# Shaping a nanobody interface against NblA

The target was the cyanobacterial phycobilisome degradation protein NblA: MILIRDLVQKVLQAGYLSLEAEEQLRNLLQTKYDSEDLNAFMNLQQAAMSGFVKQQSREIRVKSQ

The starting binder was a 126-residue nanobody: QVQLVETGGGLVQPGGSLRLSCTASGFTLRDNYMRWVRQAPGKGLEWLSGIFVLLGLATYADSVKGRFTISRDNAKNTLYLQMNSLQPDDTAVYFCAAFVSPRGSPPGNPKLTDYWGQGTQVTVSS

Modelled complex:
Amino acid sequence: MILIRDLVQKVLQAGYLSLEAEEQLRNLLQTKYDSEDLNAFMNLQQAAMSGFVKQQSREIRVKSQ
Amino acid sequence: QVQLVETGGGLVQPGGSLRLSCTASGFTLRDNYMRWVRQAPGKGLEWLSGIFVLLGLATYADSVKGRFTISRDNAKNTLYLQMNSLQPDDTAVYFCAAFVSPRGSPPGNPKLTDYWGQGTQVTVSS
């Protein structure tokens, strides 16, 4: 069973949030998670916001505008 | 200064609808975790709904699923909660809350601060 924190670590190391990883996170966030997992997710959100992590779905939206 | 201001509360009959608004200043709503929480008289805080902006994901407590809808308008920096089929048990003070990372925080070391609005009263009574 993969935890949100583990998936976040992999994404942070790759610098890339794929559509597949996004879907995995959506599924996990609809299950029970603790404060450590929430903090890990917020860390990923901050990294994506700063450009440290590129988000595949956001790149698609920008190109289609 | 970070500020959250809720509006749209009031008195409504059972089965009625209300739309709550939360206008944010001092940060960009789009980039932070936003949520709605309520406190019924004499009770603790109850999380209702949150939006995970990175994923475009809205989540809901079972008690409000199908009746409440969280949404946002990034241009107005405003979060919404549409509340339908309201019942007396929904009577509470409703709060907008945000986990906000201070501007310039580096990845991997977030300092998240939890900000709350003053709340808006919703009363459901015949």
């Amino acid at each position: 069973m993969i935890l949100i924190r583990d998936l976040v670590q992999k994404v942070l190391q790759a610098g890339y949030l794929s559509l597949e990883a996004e879907e995995q996170l959506r599924n996990l966030l609809q299950t029970k998670y603790d404060s450590e997992d929430l903090n890990a997710f917020m860390n990923l959100q901050q990294a994506a916001m700063s450009g440290f992590v590129k988000q595949q779905s956001r790149e698609i939206r920008v190109k289609s505008q | 200064q970070v500020q959250l201001v809720e509006t749209g509360g009031g008195l409504v009959q059972p089965g009625g609808s209300l739309r709550l608004s939360c206008t944010a200043s001092g940060f960009t709503l789009r980039d932070n975790y936003m949520r709605w929480v309520r406190q019924a008289p004499g009770k603790g805080l109850e999380w209702l709904s949150g939006i995970f902006v990175l994923l475009g994901l809205a989540t809901y407590a079972d008690s409000v699923k199908g009746r409440f809808t969280i949404s946002r308008d990034n241009a107005k920096n405003t979060l919404y909660l549409q509340m339908n089929s309201l019942q007396p048990d929904d009577t509470a003070v409703y709060f907008c809350a945000a986990f906000v990372s201070p501007r310039g925080s580096p990845p991997g070391n977030p300092k998240l601060t939890d900000y709350w609005g003053q709340g808006t009263q919703v009363t459901v009574s015949s």

Residues are numbered sequentially along each chain, not by an antibody scheme. All structures and binding effects described here were computed, not measured.

The site was mostly helical. In the binder's CDR2 loop, Phe52, Leu54, Leu55 and Leu57 covered a largely hydrophobic patch around target Leu29 and Phe41. Tyr33 of CDR1 rested on target Met42, while CDR3 reached target Met42, Asn43, Gln46 and Phe52. This design served as the first lead.

## The CDR3 contacts and their neighbours

Under Leu57Trp + Pro107Tyr + Leu112Lys, predicted affinity moved downward. Binder Leu57 had lain against target Arg26, Leu29 and Gln30, Pro107 against target Phe52, and Leu112 against target Met42. The variant could not be placed reliably. Larger rings or a charge beside methionine may have fitted poorly, but the round did not separate these effects.

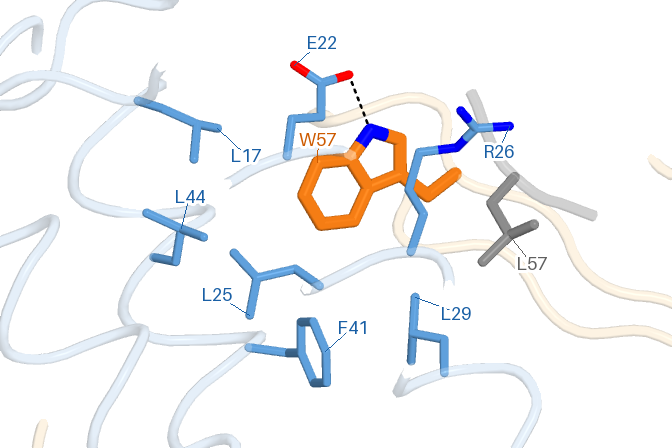
Leu57Trp is shown with the old side chain gray, the new one orange, and target residues, including Arg26, Leu29 and Phe41, blue. In every panel, a dashed line is a polar contact in that particular model; the text counts only contacts that most of the models share.

With Asp31Gln + Pro110Thr, the binder was predicted to bind about equally well. Binder Gln31 gained packing on target Met49 and a backbone hydrogen bond to Gln45, while position 110 traded target Asn43 for a backbone hydrogen bond to Asn39. The pose shifted, adding hydrogen bonds but costing binder Tyr33 and Leu54 some packing. Gains and losses perhaps cancelled, and neither replacement was kept.

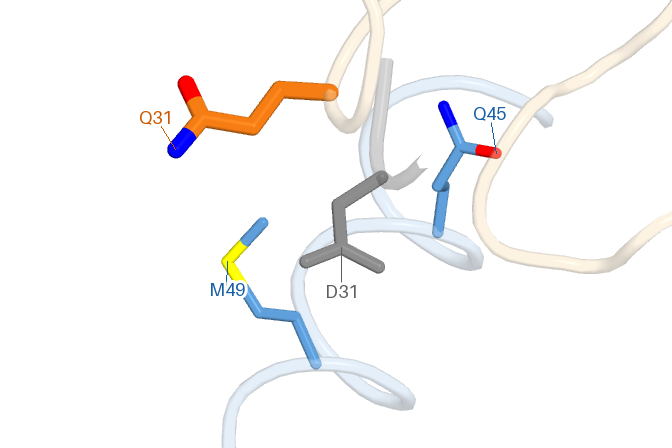
Asp31Gln is shown beside target Gln45 and Met49.

The binder with Gly108Leu was expected to bind less avidly than the current lead. The glycine had only grazed target Asn43, and no dependable pose emerged for the leucine, so the contacts left the decline unexplained.

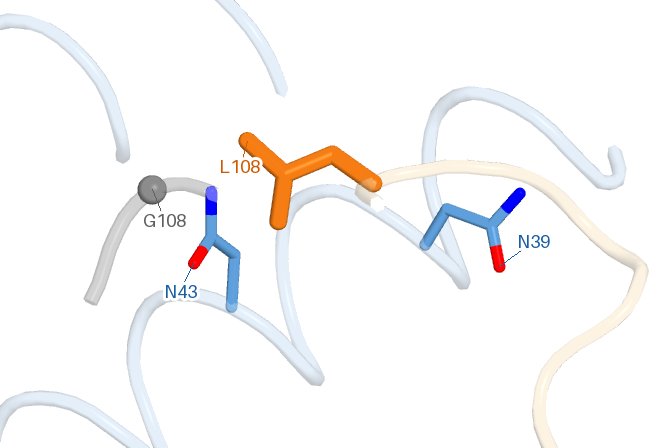
Gly108Leu is overlaid on the earlier pose near target Asn39 and Asn43.

Ser105Leu lowered the computed affinity. Binder Ser105 had made a backbone hydrogen bond to target Gln46. A bulkier, nonpolar residue may have disturbed that part of the loop, although its placement was uncertain.

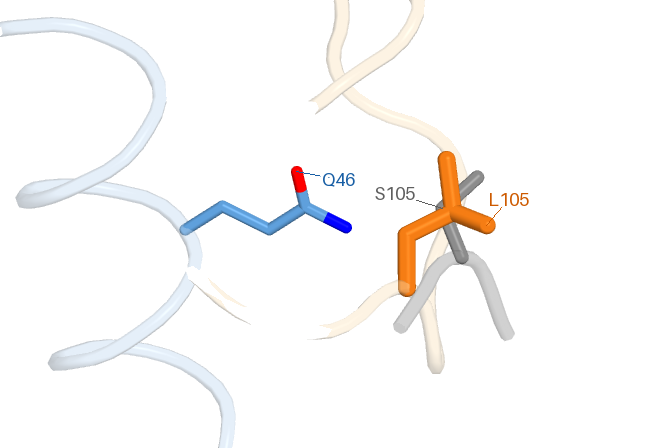
Ser105Leu is overlaid on the earlier pose beside target Gln46.

When Leu57Val + Pro110Val was introduced, modelled binding worsened. Binder Leu57 had reached target Arg26, Leu29 and Gln30, and Pro110 had rested on target Asn43. Valine is shorter than leucine and lacks proline's rigid ring, so either could have mattered, but there was no trustworthy pose to consult.

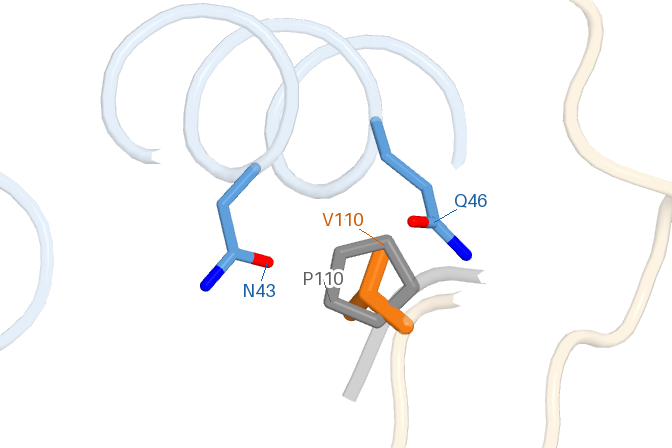
Pro110Val is overlaid on the earlier pose near target Asn43 and Gln46.

## Around target Phe41 and Met42

The Tyr33Arg variant was predicted to bind less avidly than the current lead. The binder's tyrosine had leaned on target Met42. Arginine gave no reliable pose, and its flexible, charged chain probably suited methionine less than an aromatic ring did.

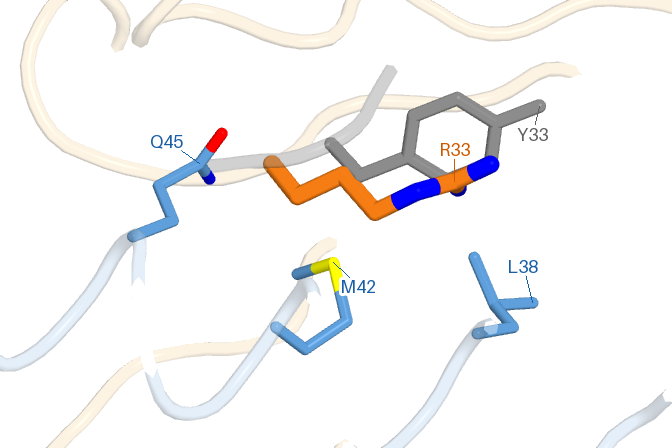
Tyr33Arg is shown with target Leu38, Met42 and Gln45.

Under Leu55Ile + Pro106Asn + Asn109Ser, predicted affinity fell. Binder Leu55 had nestled among target Glu22, Leu25, Arg26 and Phe41, with a backbone hydrogen bond to Arg26. Binder Pro106 had bonded through its backbone to target Gln46, and Asn109 had brushed target Asn43. With the new arrangement unresolved, no single replacement could be blamed.

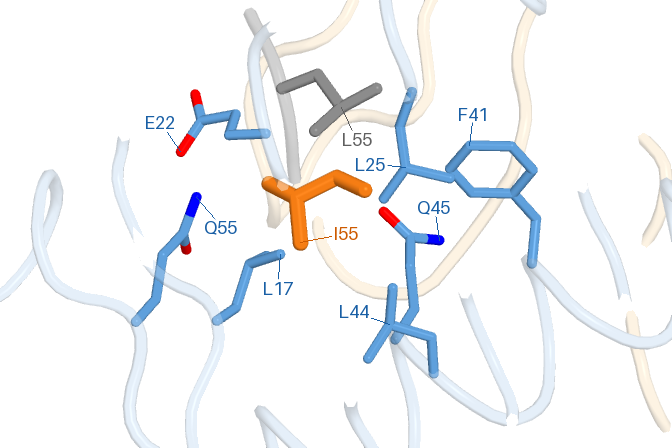
Leu55Ile is shown among target residues including Glu22, Leu25 and Phe41.

With Phe52Asn + Leu55Gly + Leu57Asp, the binder was computed to bind far worse. Binder Phe52 had packed against target Leu29, Leu38, Phe41 and Met42, with the two leucines covering the adjoining surface. No credible pose remained, plausibly because three hydrophobic side chains had been stripped from one patch.

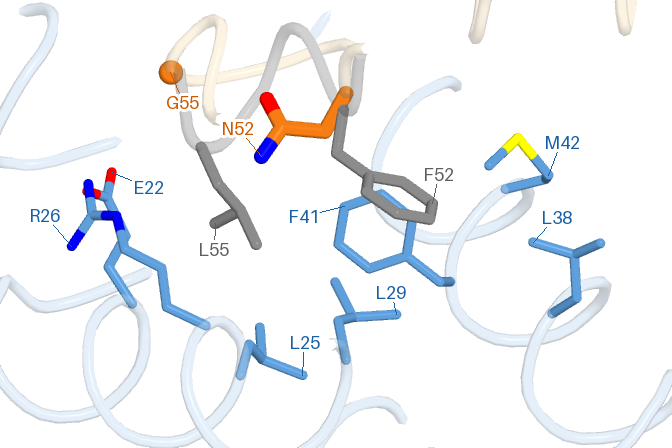
Phe52Asn and Leu55Gly are overlaid on the earlier pose near target Leu25, Leu29, Phe41 and Met42.

The binder carrying Asp31Leu + Phe52Tyr was expected to hold the target less tightly than the current lead. Binder Asp31 had scarcely reached target Gln45 and Met49, whereas binder Phe52 had sat among nonpolar side chains. An added hydroxyl may have been unwelcome there, but the pose was uncertain and neither replacement was tested alone.

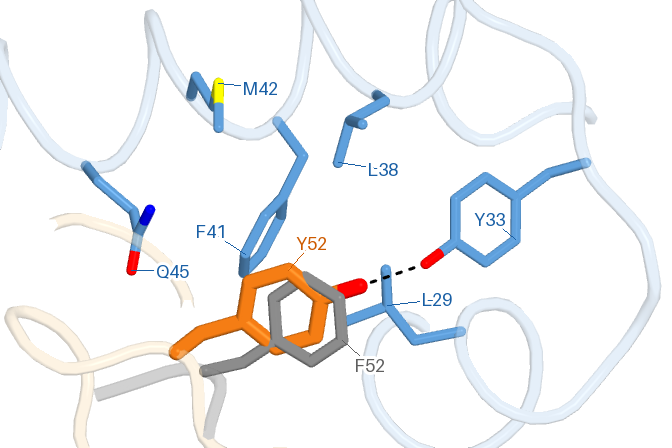
Phe52Tyr is shown with target residues including Leu29, Leu38, Phe41 and Met42.

## The CDR3 tip and the CDR1 edge

Under Ser105Thr + Pro107Phe + Pro110Asp, predicted affinity hardly moved. Binder position 105 lost its hydrogen bond to target Gln46, position 107 left target Phe52, and Asp110 found no lasting partner. The pose shifted, and new hydrogen bonds from binder Asn32, Tyr33 and Val53 may have compensated. The starting design remained the lead.

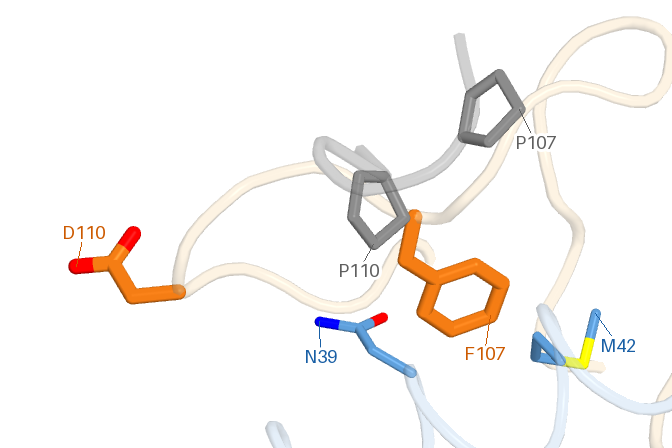
Pro107Phe and Pro110Asp are shown near target Asn39 and Met42, with the old binder overlaid on the new pose.

When Asp31Ile + Gly108Leu was made, the binder was predicted to bind far better, and it became the current lead. Where glycine had skimmed target Asn43, Leu108 packed against target Leu12 and Phe52, a natural hydrophobic match. Binder Asn32 and Val53 gained backbone hydrogen bonds to target Gln45, although binder Leu54 lost some packing. Ile31 itself only brushed target Met49. Yet Gly108Leu alone had been unfavorable, so the isoleucine may have helped the binder settle where Leu108 could be useful.

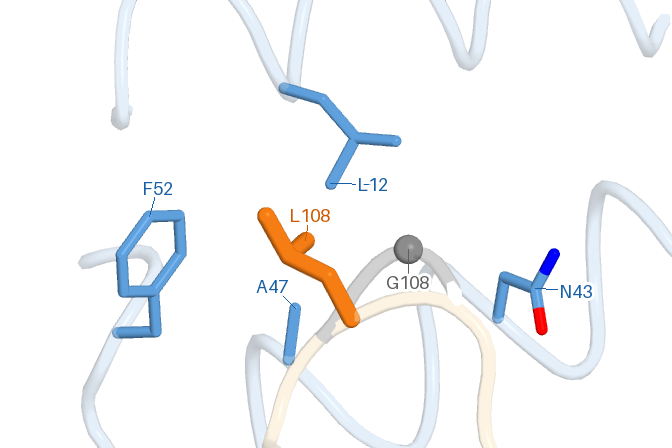
Gly108Leu is shown with target Leu12, Asn43, Ala47 and Phe52.

## CDR1 and the helix from target Met42 to Ser50

The binder with Arg30Tyr + Leu57Ala was expected to bind far less avidly than this new lead. Binder Arg30 had lightly touched target Gln46 and Ser50, while Leu57 had covered target Arg26, Leu29 and Gln30. Alanine probably could not supply that packing, although no firm pose was available to confirm it.

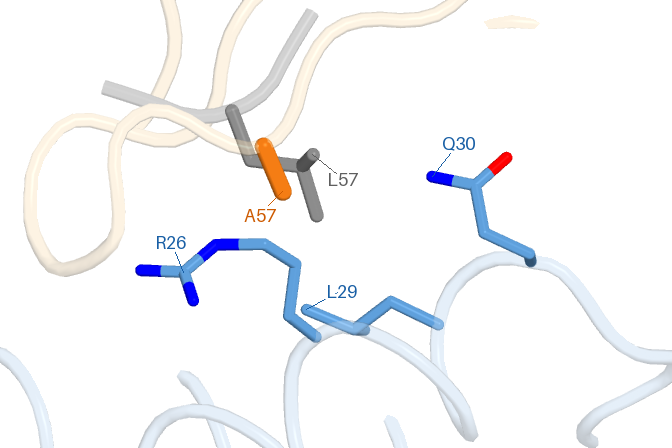
Leu57Ala is shown beside target Arg26, Leu29 and Gln30.

Under Arg30Leu, computed affinity dropped sharply. The variant could not be positioned with confidence, and the arginine's marginal contacts with target Gln46 and Ser50 did not explain so large a loss.

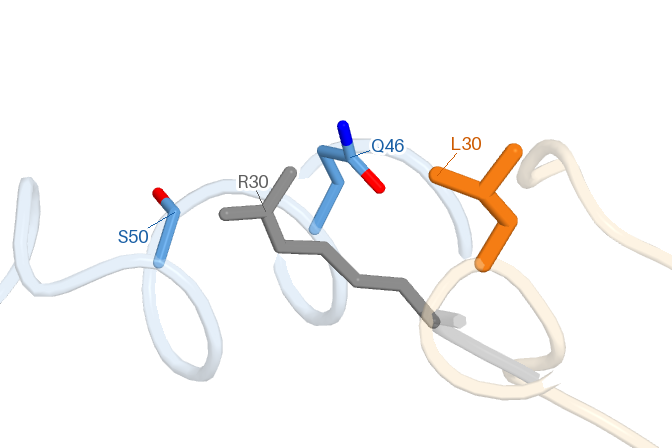
Arg30Leu is overlaid on the earlier pose near target Gln46 and Ser50.

With Arg30Tyr + Phe52Ser + Leu108Phe, modelled binding was much worse. Serine removed the binder's ring from target Leu29, Leu38, Phe41 and Met42, and phenylalanine enlarged the side chain that had fitted target Leu12 and Phe52. Losing the ring was a plausible cause, but the pose was unresolved and position 30 had changed too.

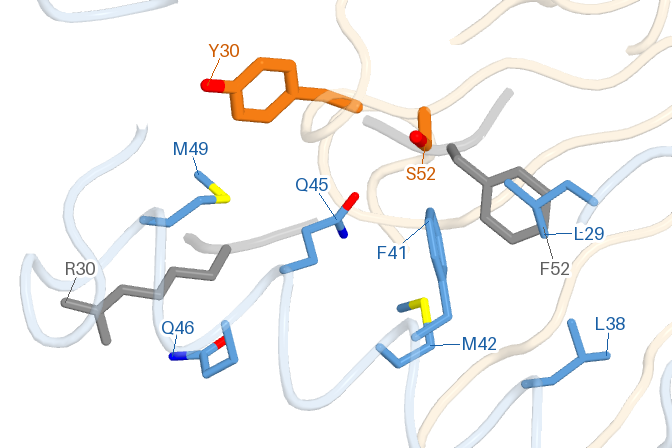
Phe52Ser and Arg30Tyr are shown with target residues including Leu29, Phe41, Gln46 and Met49.

The Asn32Asp variant was predicted to bind far less avidly than the current lead. Its backbone hydrogen bond to target Gln45 survived and binder Ser101 gained packing on target Gln46, but binder Leu108 lost target Leu12. Because aspartate and asparagine are nearly the same size, the cost of bringing a negative charge into the interface was a likely reason.

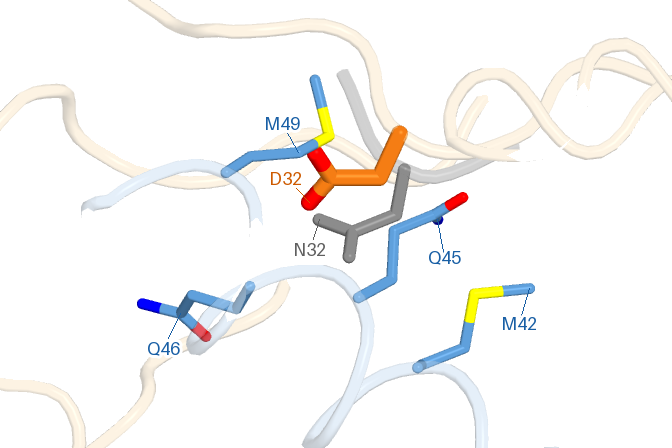
Asn32Asp is shown with target Met42, Gln45, Gln46 and Met49.

Under Asn32His, predicted affinity moved upward, and the replacement was carried forward. Histidine kept the backbone hydrogen bond to target Gln45, added hydrogen bonds to Gln46 and the Met42 backbone, and packed against all three. Its polar ring apparently offered enough to outweigh the contact lost between binder Phe52 and target Met42.

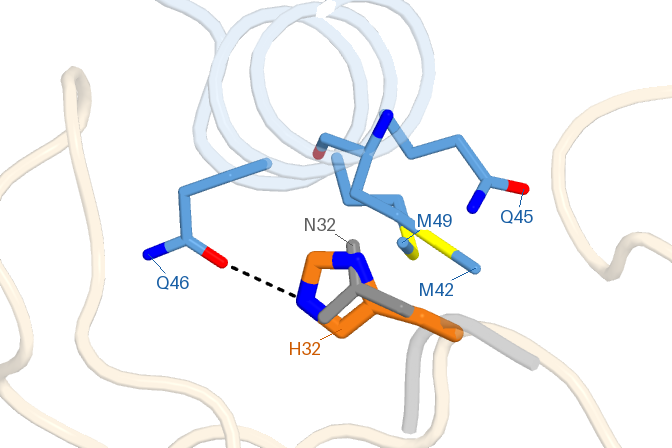
Asn32His is shown with target Met42, Gln45, Gln46 and Met49.

When Arg30Tyr + His32Leu + Gly104Ser was made, the binder was computed to bind better, and all three entered the lead. Binder Tyr30 lay on target Met49 and Ser50, where arginine had by then packed only on Met49. Binder Leu32 gave up histidine's side-chain hydrogen bonds but kept the backbone bond and extended its packing to target Met49. Ser104, like the glycine, made no persistent contact. Binder Phe52 regained target Met42, while CDR3 lost some hydrogen bonds. Broader nonpolar contact may explain the gain, though no replacement could be credited individually.

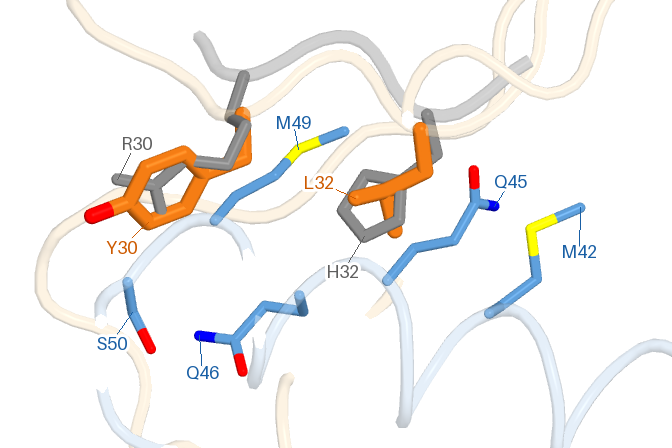
His32Leu and Arg30Tyr are shown with target Met42, Gln45, Gln46, Met49 and Ser50.

The binder with Leu32Tyr + Ser105Thr + Pro107Leu was expected to bind far less avidly than the current lead. Position 32 lost its contact with target Met42, position 105 its backbone hydrogen bond to target Gln46, and position 107 its packing on target Ala47 and Phe52. Both CDR1 and CDR3 seemed to fit less closely, and the set was not kept.

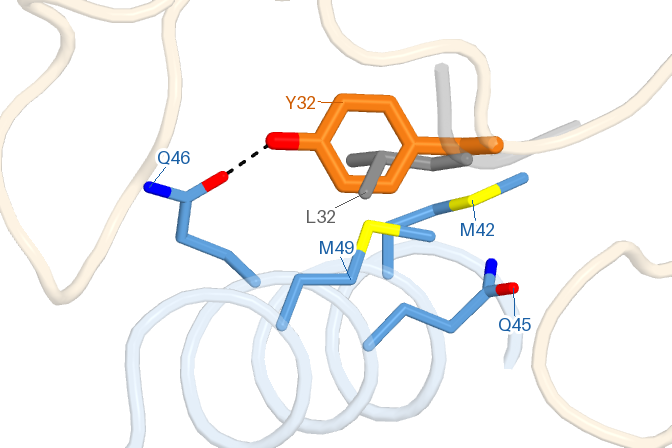
Leu32Tyr is shown with target Met42, Gln45, Gln46 and Met49.

## The interface as a whole

The best design carried Arg30Tyr + Asp31Ile + Asn32Leu + Gly104Ser + Gly108Leu. Its interface was modelled with confidence, and its predicted binding was far better than that of the start.

Its sequence was: QVQLVETGGGLVQPGGSLRLSCTASGFTLYILYMRWVRQAPGKGLEWLSGIFVLLGLATYADSVKGRFTISRDNAKNTLYLQMNSLQPDDTAVYFCAAFVSPRSSPPLNPKLTDYWGQGTQVTVSS

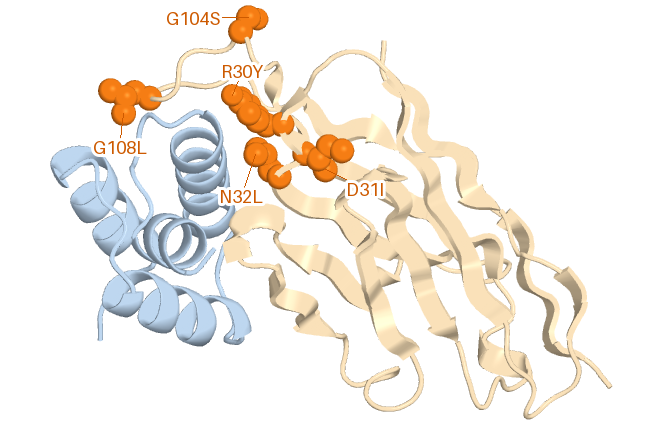
The final complex is shown with the target pale blue, the binder pale orange, and side chains that differ from the start as orange spheres.

The predictions favored hydrophobic cover from all three binder loops. In CDR2, that meant Phe52, Leu55 and Leu57 over the patch around target Leu29 and Phe41. In CDR1, it meant Tyr33 on target Met42 and a neutral, medium-sized residue at 32, either histidine or, in the best combination, leucine with Tyr30 beside it on target Met49. In CDR3, Pro107 and Leu108 covered target Phe52, although the leucine was favorable only alongside Ile31. Backbone hydrogen bonds tied binder positions 32, 53 and 54 to target Gln45, and Ser105 to target Gln46.

The predictions disfavored aspartate at binder position 32, arginine at 33, leucine at 30 or 105, and combinations that made the CDR2 side chains smaller or more polar. They also argued for judging each replacement in context, since both Gly108Leu and Arg30Tyr appeared in poorer variants as well as in the best one.